The target is a Vibrio protein of the low molecular weight phosphatase family, possibly a single domain of it. The site is a patch of loops and nearby helices, and the binder is a helical minibinder of 70 residues.

Target sequence: MYKVLFVCRHNAGRSVIAESLAQHYLPNNRFSIASGGVEPSGNINPLVKSYLEDNQLPIPHHHAHSWDERIAFEPDIVVTLCDSLQGEPTPKWMANGIRVSWQIEAFPTGYHANKNSLYQHAESVANTLKPRILRMDELLVDGLPSGLITDYMANLNH

Starting binder sequence: MDELEEIAEELRESPEPEINLFAYLDYAEEKGDFELSRVFIKLLKDVQEEGASGEEVYRAVMEERERRRR

Modelled complex:
């Protein structure tokens, strides 16, 4: 059983999409999935919820969660999805797990930020993440050493 | 007009300020402006849970702007 935690800063967009796709496509007898944020936003982005609903993907939760709420989850693999976490101190409870970074582009703002562009960005995030998540099922067989797991997961950042 | 004043005006006039607030939360994160991020998180709660008006959101962003100018 691989316990995988997807992390972004607010647990309102990118990490929610990753959790949804992973819960939908990965076998639940081999993978357990959660998500969290360093500084949770309260609720998840409503356009992310709309995208997931429109595509018959699960809405894993309606409230953003702190990554500190995932101590009892005991993740084997932590995937960070945004650059703002590069300088963030690693909590001690995550120090022994595998950590990888998948850089996912942040949602647009300013004149480019409207319902259509934000929804299209949720779709773009999902299209970037889906092939990586499908490859996780193929690559993460039982009994892999942690160094090989790290290499496989890091190489999916494309 | 400076950036925070423009954001405040956009939020005041928005028919769906929650959508703009999420976009500006991501913007503040990209800039590494985590104090501004926390302002937007609080405003999201005010809009979602308390029904805060565009005027209330405008005032809160302008208060943060004034705090930074002191």
């Amino acid at each position: 059983m691989y316990k995988v935690l997807f992390v972004c800063r607010h647990n309102a967009g990118r990490s929610v999409i990753a959790e949804s796709l992973a819960q939908h496509y990965l076998p639940n007898n081999r993978f357990s999935i959660a998500s969290g944020g360093v500084e949770p936003s309260g609720n998840i982005n409503p356009l992310v919820k709309s995208y997931l609903e429109d595509n018959q993907l699960p809405i894993p939760h309606h409230h953003a969660h702190s990554w500190d709420e995932r101590i009892a989850f005991e993740p084997d693999i932590v995937v960070t999805l945004c650059d703002s976490l590069q300088g963030e101190p690693t909590p001690k409870w995550m120090a022994n797990g595998i950590r990888v970074s998948w850089q996912i582009e942040a949602f647009p703002t300013g004149y480019h930020a409207n319902k259509n562009s934000l929804y299209q960005h949720a779709e773009s995030v999902a299209n970037t993440l889906k092939p990586r998540i499908l490859r996780m099922d193929e690559l993460l067989v039982d009994g892999l050493p942690s160094g090989l797991i790290t290499d496989y997961m890091a190489n999916l950042n494309h | 007009m400076d950036e925070l004043e423009e954001i405040a005006e956009e939020l005041r006039e928005s028919p769906e300020p929650e959508i703009n607030l999420f976009a500006y939360l991501d913007y503040a994160e990209e800039k590494g402006d985590f104090e501004l991020s926390r302002v937007f998180i609080k405003l999201l709660k005010d809009v979602q849970e308390e029904g805060a008006s565009g005027e209330e959101v405008y005032r809160a962003v302008m208060e943060e702007r004034e705090r930074r100018r002191r």

At the start, the binder meets the target mainly through its second and third helices. Each mutant carries one swap and is compared with the parent, the best design so far. Nothing here is measured: all structures and outcomes are computed predictions.

## Leu44Ile

Problem: Does Leu44Ile make this design a weaker binder?

Solution: Not weaker, just equivalent in the prediction. Leu44, in the binder's third helix, only grazes the target's Ser41, and isoleucine does the same. The two are alike in size and hydrophobicity, so little changes. The parent stays.

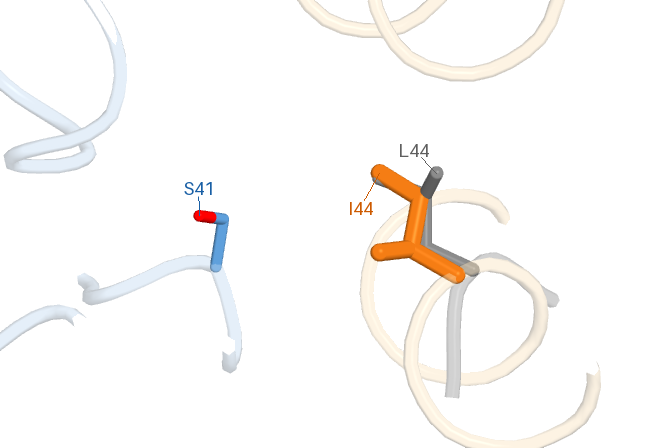
Leu44Ile beside the target's Ser41, with the old side chain in gray, the new one in orange and target residues in blue. Throughout, dashed lines are the polar contacts of just the one model drawn; only those that persist from model to model count as bonds in the text.

## Asp26Tyr

Problem: Consider Asp26Tyr. Does it raise, lower or preserve binding?

Solution: It is predicted to preserve it. Asp26, in the second helix, brushes the target's Phe107. Tyrosine packs against the target's Phe107 and Leu118 and hydrogen bonds to its Asn45, but binder Ile19 loses contact with target Lys115. Gain and loss may cancel, and the swap is set aside.

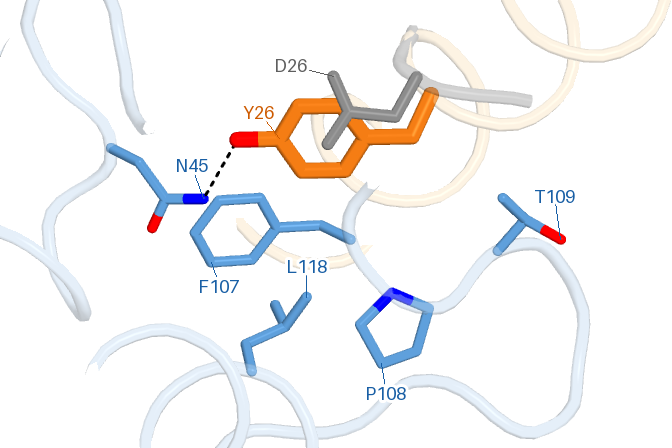
Asp26Tyr with the target's Asn45, Phe107, Pro108, Thr109 and Leu118.

## Lys45Asn

Problem: What is the expected binding outcome of Lys45Asn?

Solution: Probably unchanged binding. Neither lysine nor asparagine holds a lasting contact with the target from this spot in the third helix, so the lost charge seems to matter little. Lysine stays.

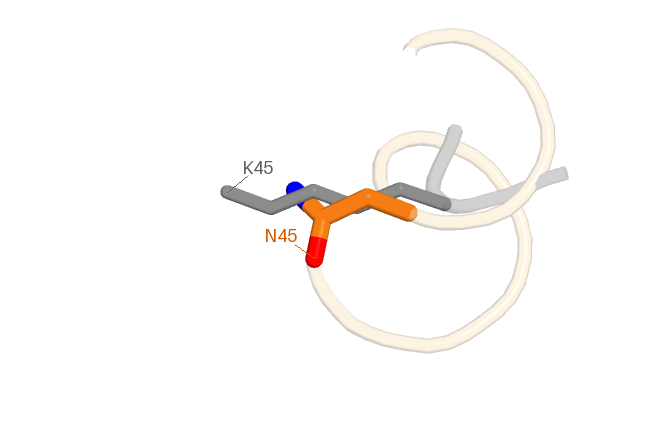
Lys45Asn, with no target residue close enough to draw.

## Glu16Trp

Problem: Would Glu16Trp be worth keeping for binding purposes?

Solution: Not especially; predicted binding barely changes. From a binder loop, Glu16 rests against the target's Lys115 and forms a salt bridge with it. Tryptophan keeps the packing without the charge, which suggests this salt bridge is dispensable. The parent stands.

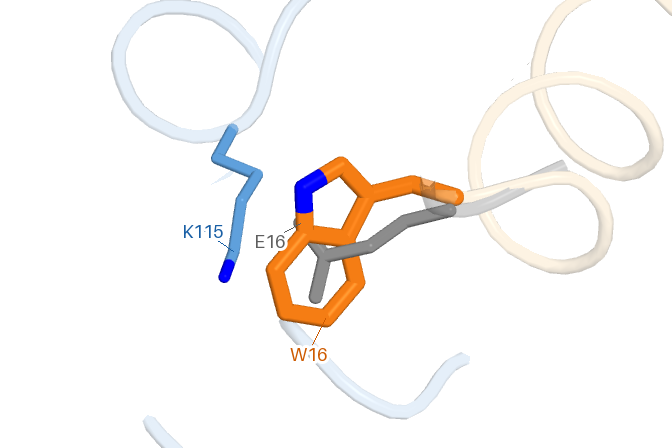
Glu16Trp beside the target's Lys115.

## Glu29Tyr

Problem: Plainly put, does Glu29Tyr help or harm binding?

Solution: It harms predicted binding badly and is dropped. Glu29, in the second helix, packs against the target's Arg9 and Ser84, hydrogen bonds to that serine and forms a salt bridge with target Arg14. Tyrosine lies against the target's Arg9 and His10 but makes neither polar link. A bulky, neutral ring is probably a poor substitute for a carboxylate among these arginines.

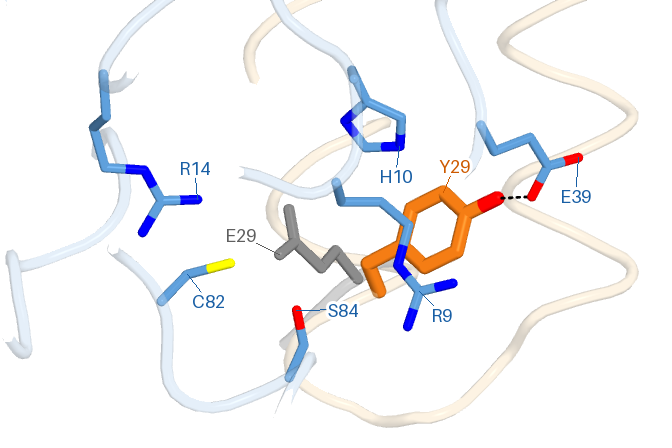
Glu29Tyr with the target's Arg9, His10, Arg14, Glu39, Cys82 and Ser84.

## Val57Leu

Problem: With Val57Leu, is binding tightened or loosened?

Solution: Tightened, by the look of the model, and this mutant becomes the parent. Position 57, in the fourth helix, has no steady target contact before or after, yet the interface shifts. In the binder's first helix, Glu3 now packs against target Tyr111 and Glu10 hydrogen bonds to target His112. Binder Ile19 also reaches target Pro46.

In exchange, binder Glu16 and Tyr27 stop packing against target Lys115 and Thr109, respectively, and binder Gln48 loses a hydrogen bond to target Asn43. The larger leucine may adjust how the helices sit together, though the contacts do not establish this.

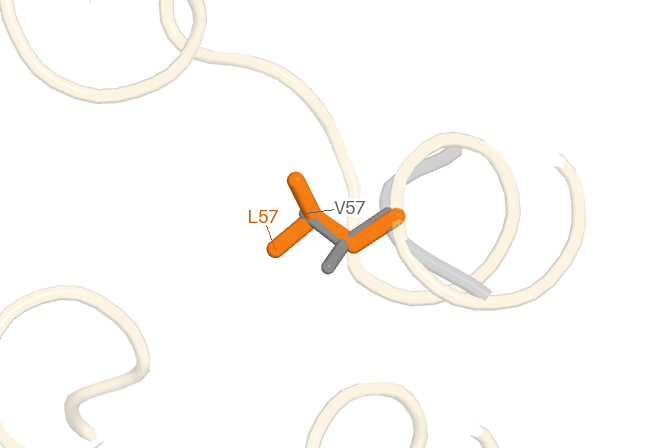
Val57Leu, with no target residue within drawing range.

## Lys45Asn with Leu57 in place

Problem: Does Lys45Asn make the new parent a weaker binder?

Solution: No, the two are predicted to be about equal. Lys45 now skims the target's Pro40, Ser41 and Gly42, and the shorter asparagine loses that touch. Binder Ala23 comes away from target Leu118, while binder Gln48 trades a hydrogen bond with the backbone of target Asn43 for one with its side chain. These changes seem minor, and lysine stays.

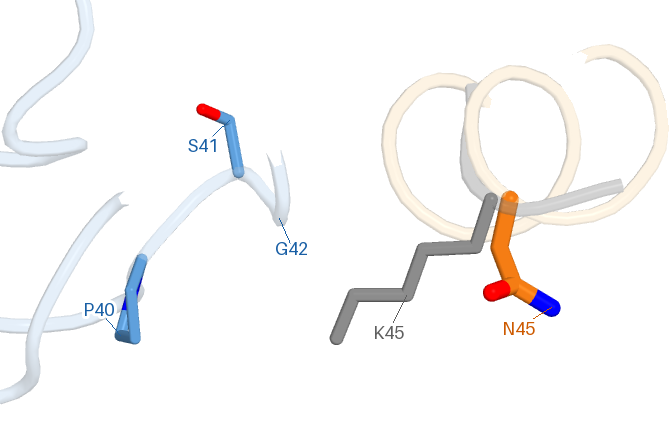
Lys45Asn near the target's Pro40, Ser41 and Gly42.

## Asp26Glu

Problem: Take Asp26Glu. Does binding rise, fall or hold?

Solution: It falls in the prediction, so aspartate stays. In this parent, Asp26 packs against the target's Phe107. Glutamate keeps that contact and adds a salt bridge to target Arg14, but binder Ile19 leaves target Pro46 and binder Glu29 leaves target His10. Reaching the arginine may pull the second helix out of place. Bulk alone is an unlikely cause, since tyrosine is tolerated in the starting design.

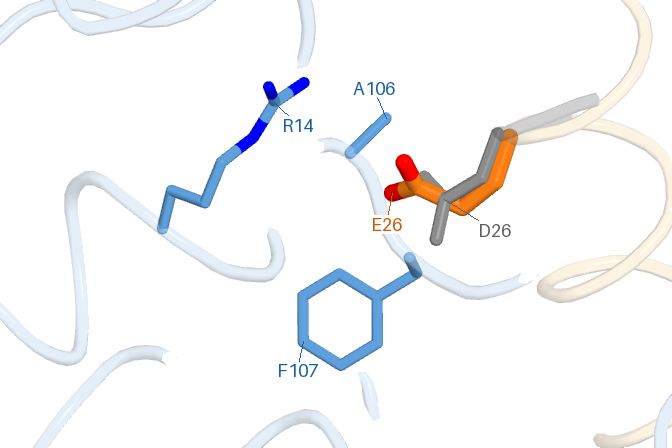
Asp26Glu with the target's Arg14, Ala106 and Phe107.

## Leu25His

Problem: What should we expect for binding from Leu25His?

Solution: Probably much diminished binding, and the swap is discarded. Leu25, in the second helix, packs against the target's His10. With histidine, the model cannot place the binder reliably, so there are no new contacts to read. A rigid, polar ring may fit poorly where an aliphatic side chain sits comfortably.

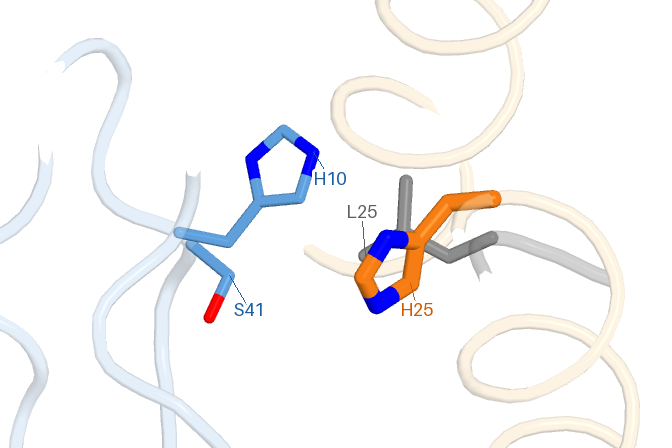
Leu25His near the target's His10 and Ser41.

## Phe22Thr

Problem: If Phe22Thr were adopted, would binding benefit?

Solution: No, predicted binding declines, so phenylalanine stays. From the second helix, Phe22 lies against the target's Ala12, Ile44, Asn45 and Pro46. Threonine reaches only Asn45 and is probably too small and polar to cover this largely nonpolar patch. Binder Glu10 also loses its hydrogen bond to target His112, and binder Ile41 its contact with target Glu39.

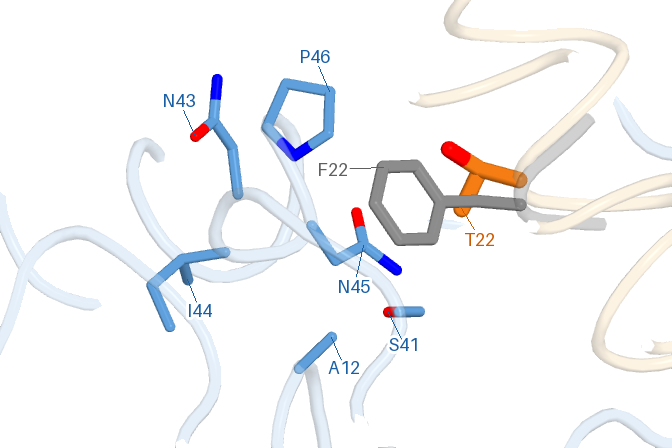
Phe22Thr with the target's Ala12, Ser41, Asn43, Ile44, Asn45 and Pro46.

## Gln48Ser

Problem: Does Gln48Ser help the binder or harm it?

Solution: It helps predicted binding, and this mutant becomes the parent. Gln48, in the third helix, packs against the target's Asn43 and hydrogen bonds to its backbone. Serine hardly reaches that asparagine, but binder Glu18 now hydrogen bonds to it and binder Phe22 packs against it. The shorter side chain seems to make room for better partners.

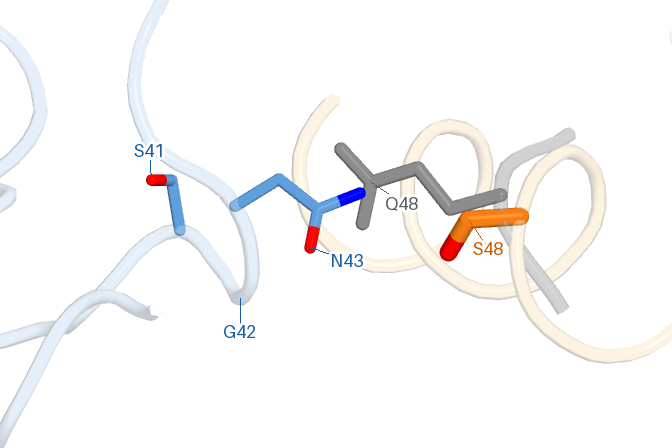
Gln48Ser beside the target's Ser41, Gly42 and Asn43.

## Glu50Lys

Problem: Does Glu50Lys tighten or loosen binding?

Solution: Seemingly neither, according to the model. This third-helix position makes no persistent target contact with either side chain, which is probably why reversing its charge has so little effect. The parent is unchanged.

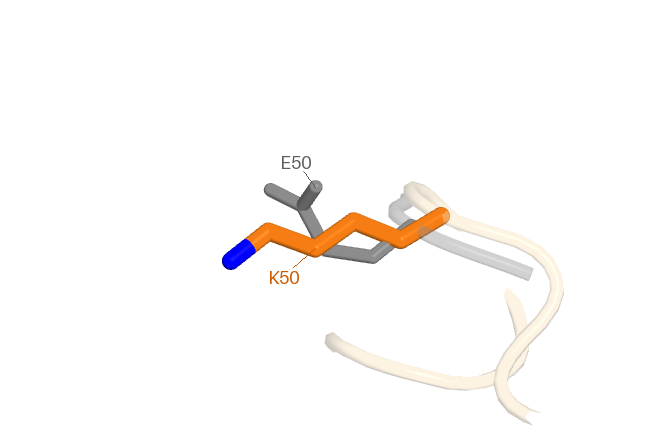
Glu50Lys, with no target residue near enough to show.

## Glu18Met

Problem: Might Glu18Met make this a weaker binder?

Solution: Yes, a far weaker one in the prediction, so glutamate stays. Glu18, in the second helix, hydrogen bonds to the target's Asn43 and packs against its Pro46. Methionine, lacking the carboxylate, keeps neither contact. Binder Leu44 and Lys45 pick up contacts along target Ser41 to Asn43, but binder Glu3, Glu6 and Ile7 come away from target Tyr111. Glu18 may therefore help set the angle of the whole binder.

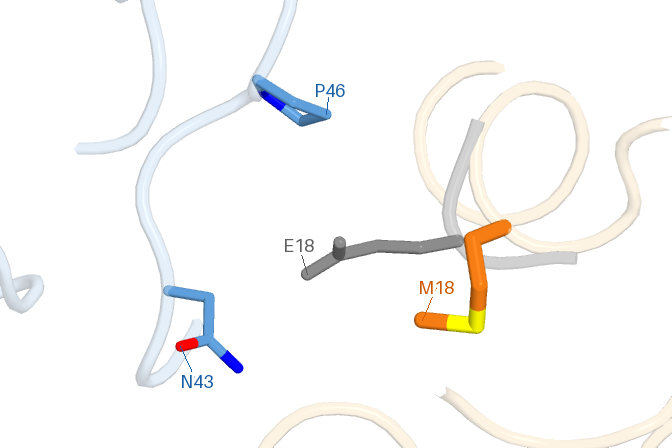
Glu18Met with the target's Asn43 and Pro46.

## Phe22Tyr

Problem: Consider Phe22Tyr. Is binding raised, lowered or preserved?

Solution: The model has it lowered, and the swap is dropped. Tyrosine hydrogen bonds to the backbone of the target's Asn43 and Ile44, but gives up phenylalanine's packing against the target's Ala12 and Asn43. Binder Glu18 loses its bond to that asparagine, while binder Ile19 and Ile41 slip off target Pro46 and Glu39, respectively. Satisfying the hydroxyl probably shifts the ring and its neighbors. Together with the threonine result, this suggests the patch prefers a large, wholly nonpolar side chain.

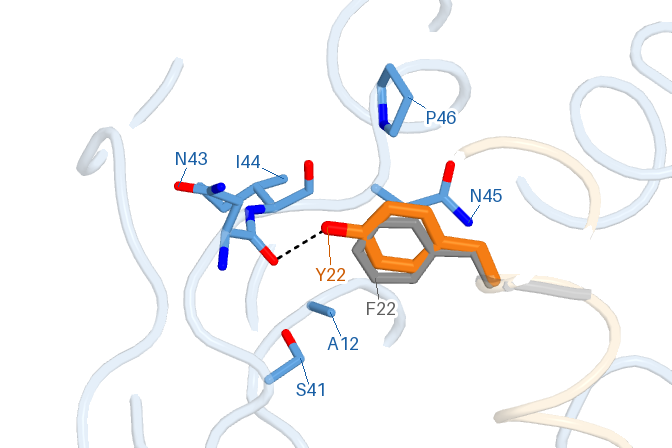
Phe22Tyr with the target's Ala12, Ser41, Asn43, Ile44, Asn45 and Pro46.

## Ala23Ile

Problem: How is binding expected to fare with Ala23Ile?

Solution: It probably stays about the same. Ala23, in the second helix, packs against the target's Ala113 and Leu118, and isoleucine extends this to the target's Tyr111 and Asn114. There appears to be room for a larger group but little reward for filling it. Alanine stays.

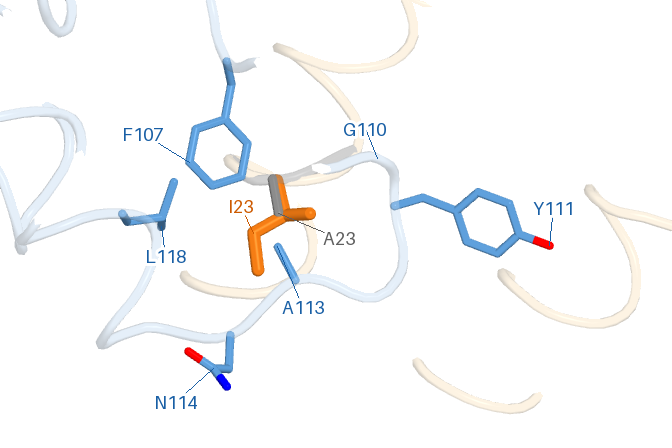
Ala23Ile with the target's Phe107, Gly110, Tyr111, Ala113, Asn114 and Leu118.

## Leu25Tyr

Problem: Is Leu25Tyr worth adopting for binding?

Solution: No, predicted binding declines steeply, and leucine stays. Where leucine packs against the target's His10, tyrosine leaves the model without a trustworthy arrangement of the complex. Histidine has the same effect, so the space may not suit flat rings with polar groups.

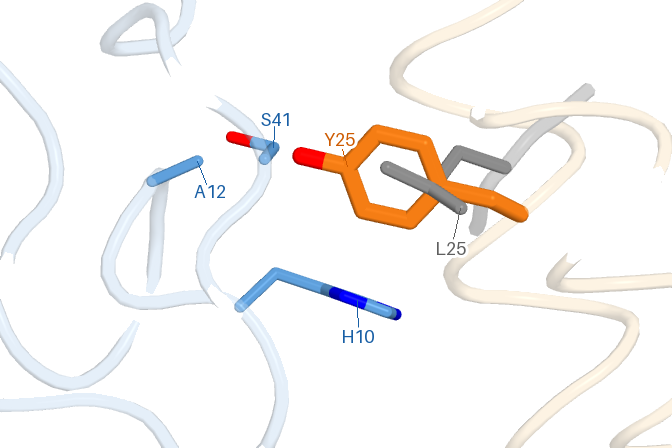
Leu25Tyr near the target's His10, Ala12 and Ser41.

## Leu44Tyr

Problem: In plain terms, does Leu44Tyr help or harm?

Solution: It harms predicted binding severely and is discarded. Leucine only brushes the target's Ser41, yet with tyrosine no dependable binding position emerges. That faint contact cannot explain so large an effect. Since isoleucine is tolerated in the starting design, the larger ring may crowd the interface or disturb the binder's own packing.

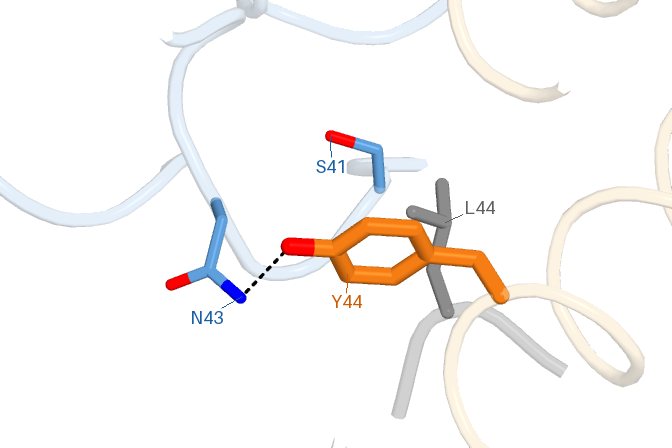
Leu44Tyr near the target's Ser41 and Asn43.

## What this target wants

The best design carries Val57Leu and Gln48Ser. It is predicted to bind far better than the start, with a confidently modelled interface.

Final binder sequence: MDELEEIAEELRESPEPEINLFAYLDYAEEKGDFELSRVFIKLLKDVSEEGASGEELYRAVMEERERRRR

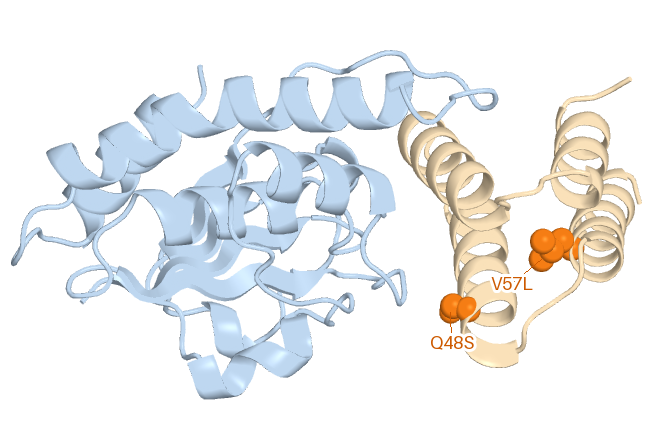
The final complex, with the target in pale blue, the binder in pale orange and the side chains that differ from the start as orange spheres.

The predictions favor an interface built on the binder's second helix. Position 18 wants a hydrogen bond partner such as glutamate for target Asn43, and position 22 wants phenylalanine against target Ala12 and Asn43 to Pro46. Position 25 does best with leucine against target His10. Position 29 favors glutamate, which in the final design hydrogen bonds to target Ser84 beside Arg9 and His10.

Around this core, the models favor a small serine at binder position 48, leucine or isoleucine at 44, and leucine at 57, away from the target. The final design also lays its first helix against target Tyr111 and His112 and pairs binder Arg38 with target Glu39, though no swap tests those binder residues directly. Binder positions 16, 23, 45 and 50 tolerate the swaps tried.

The predictions advise against polar rings at binder position 25, tyrosine at 29 or 44, methionine at 18, threonine or tyrosine at 22, and glutamate at 26. On this target, a new hydrogen bond or salt bridge appears to be a poor trade when it unseats the packing around it.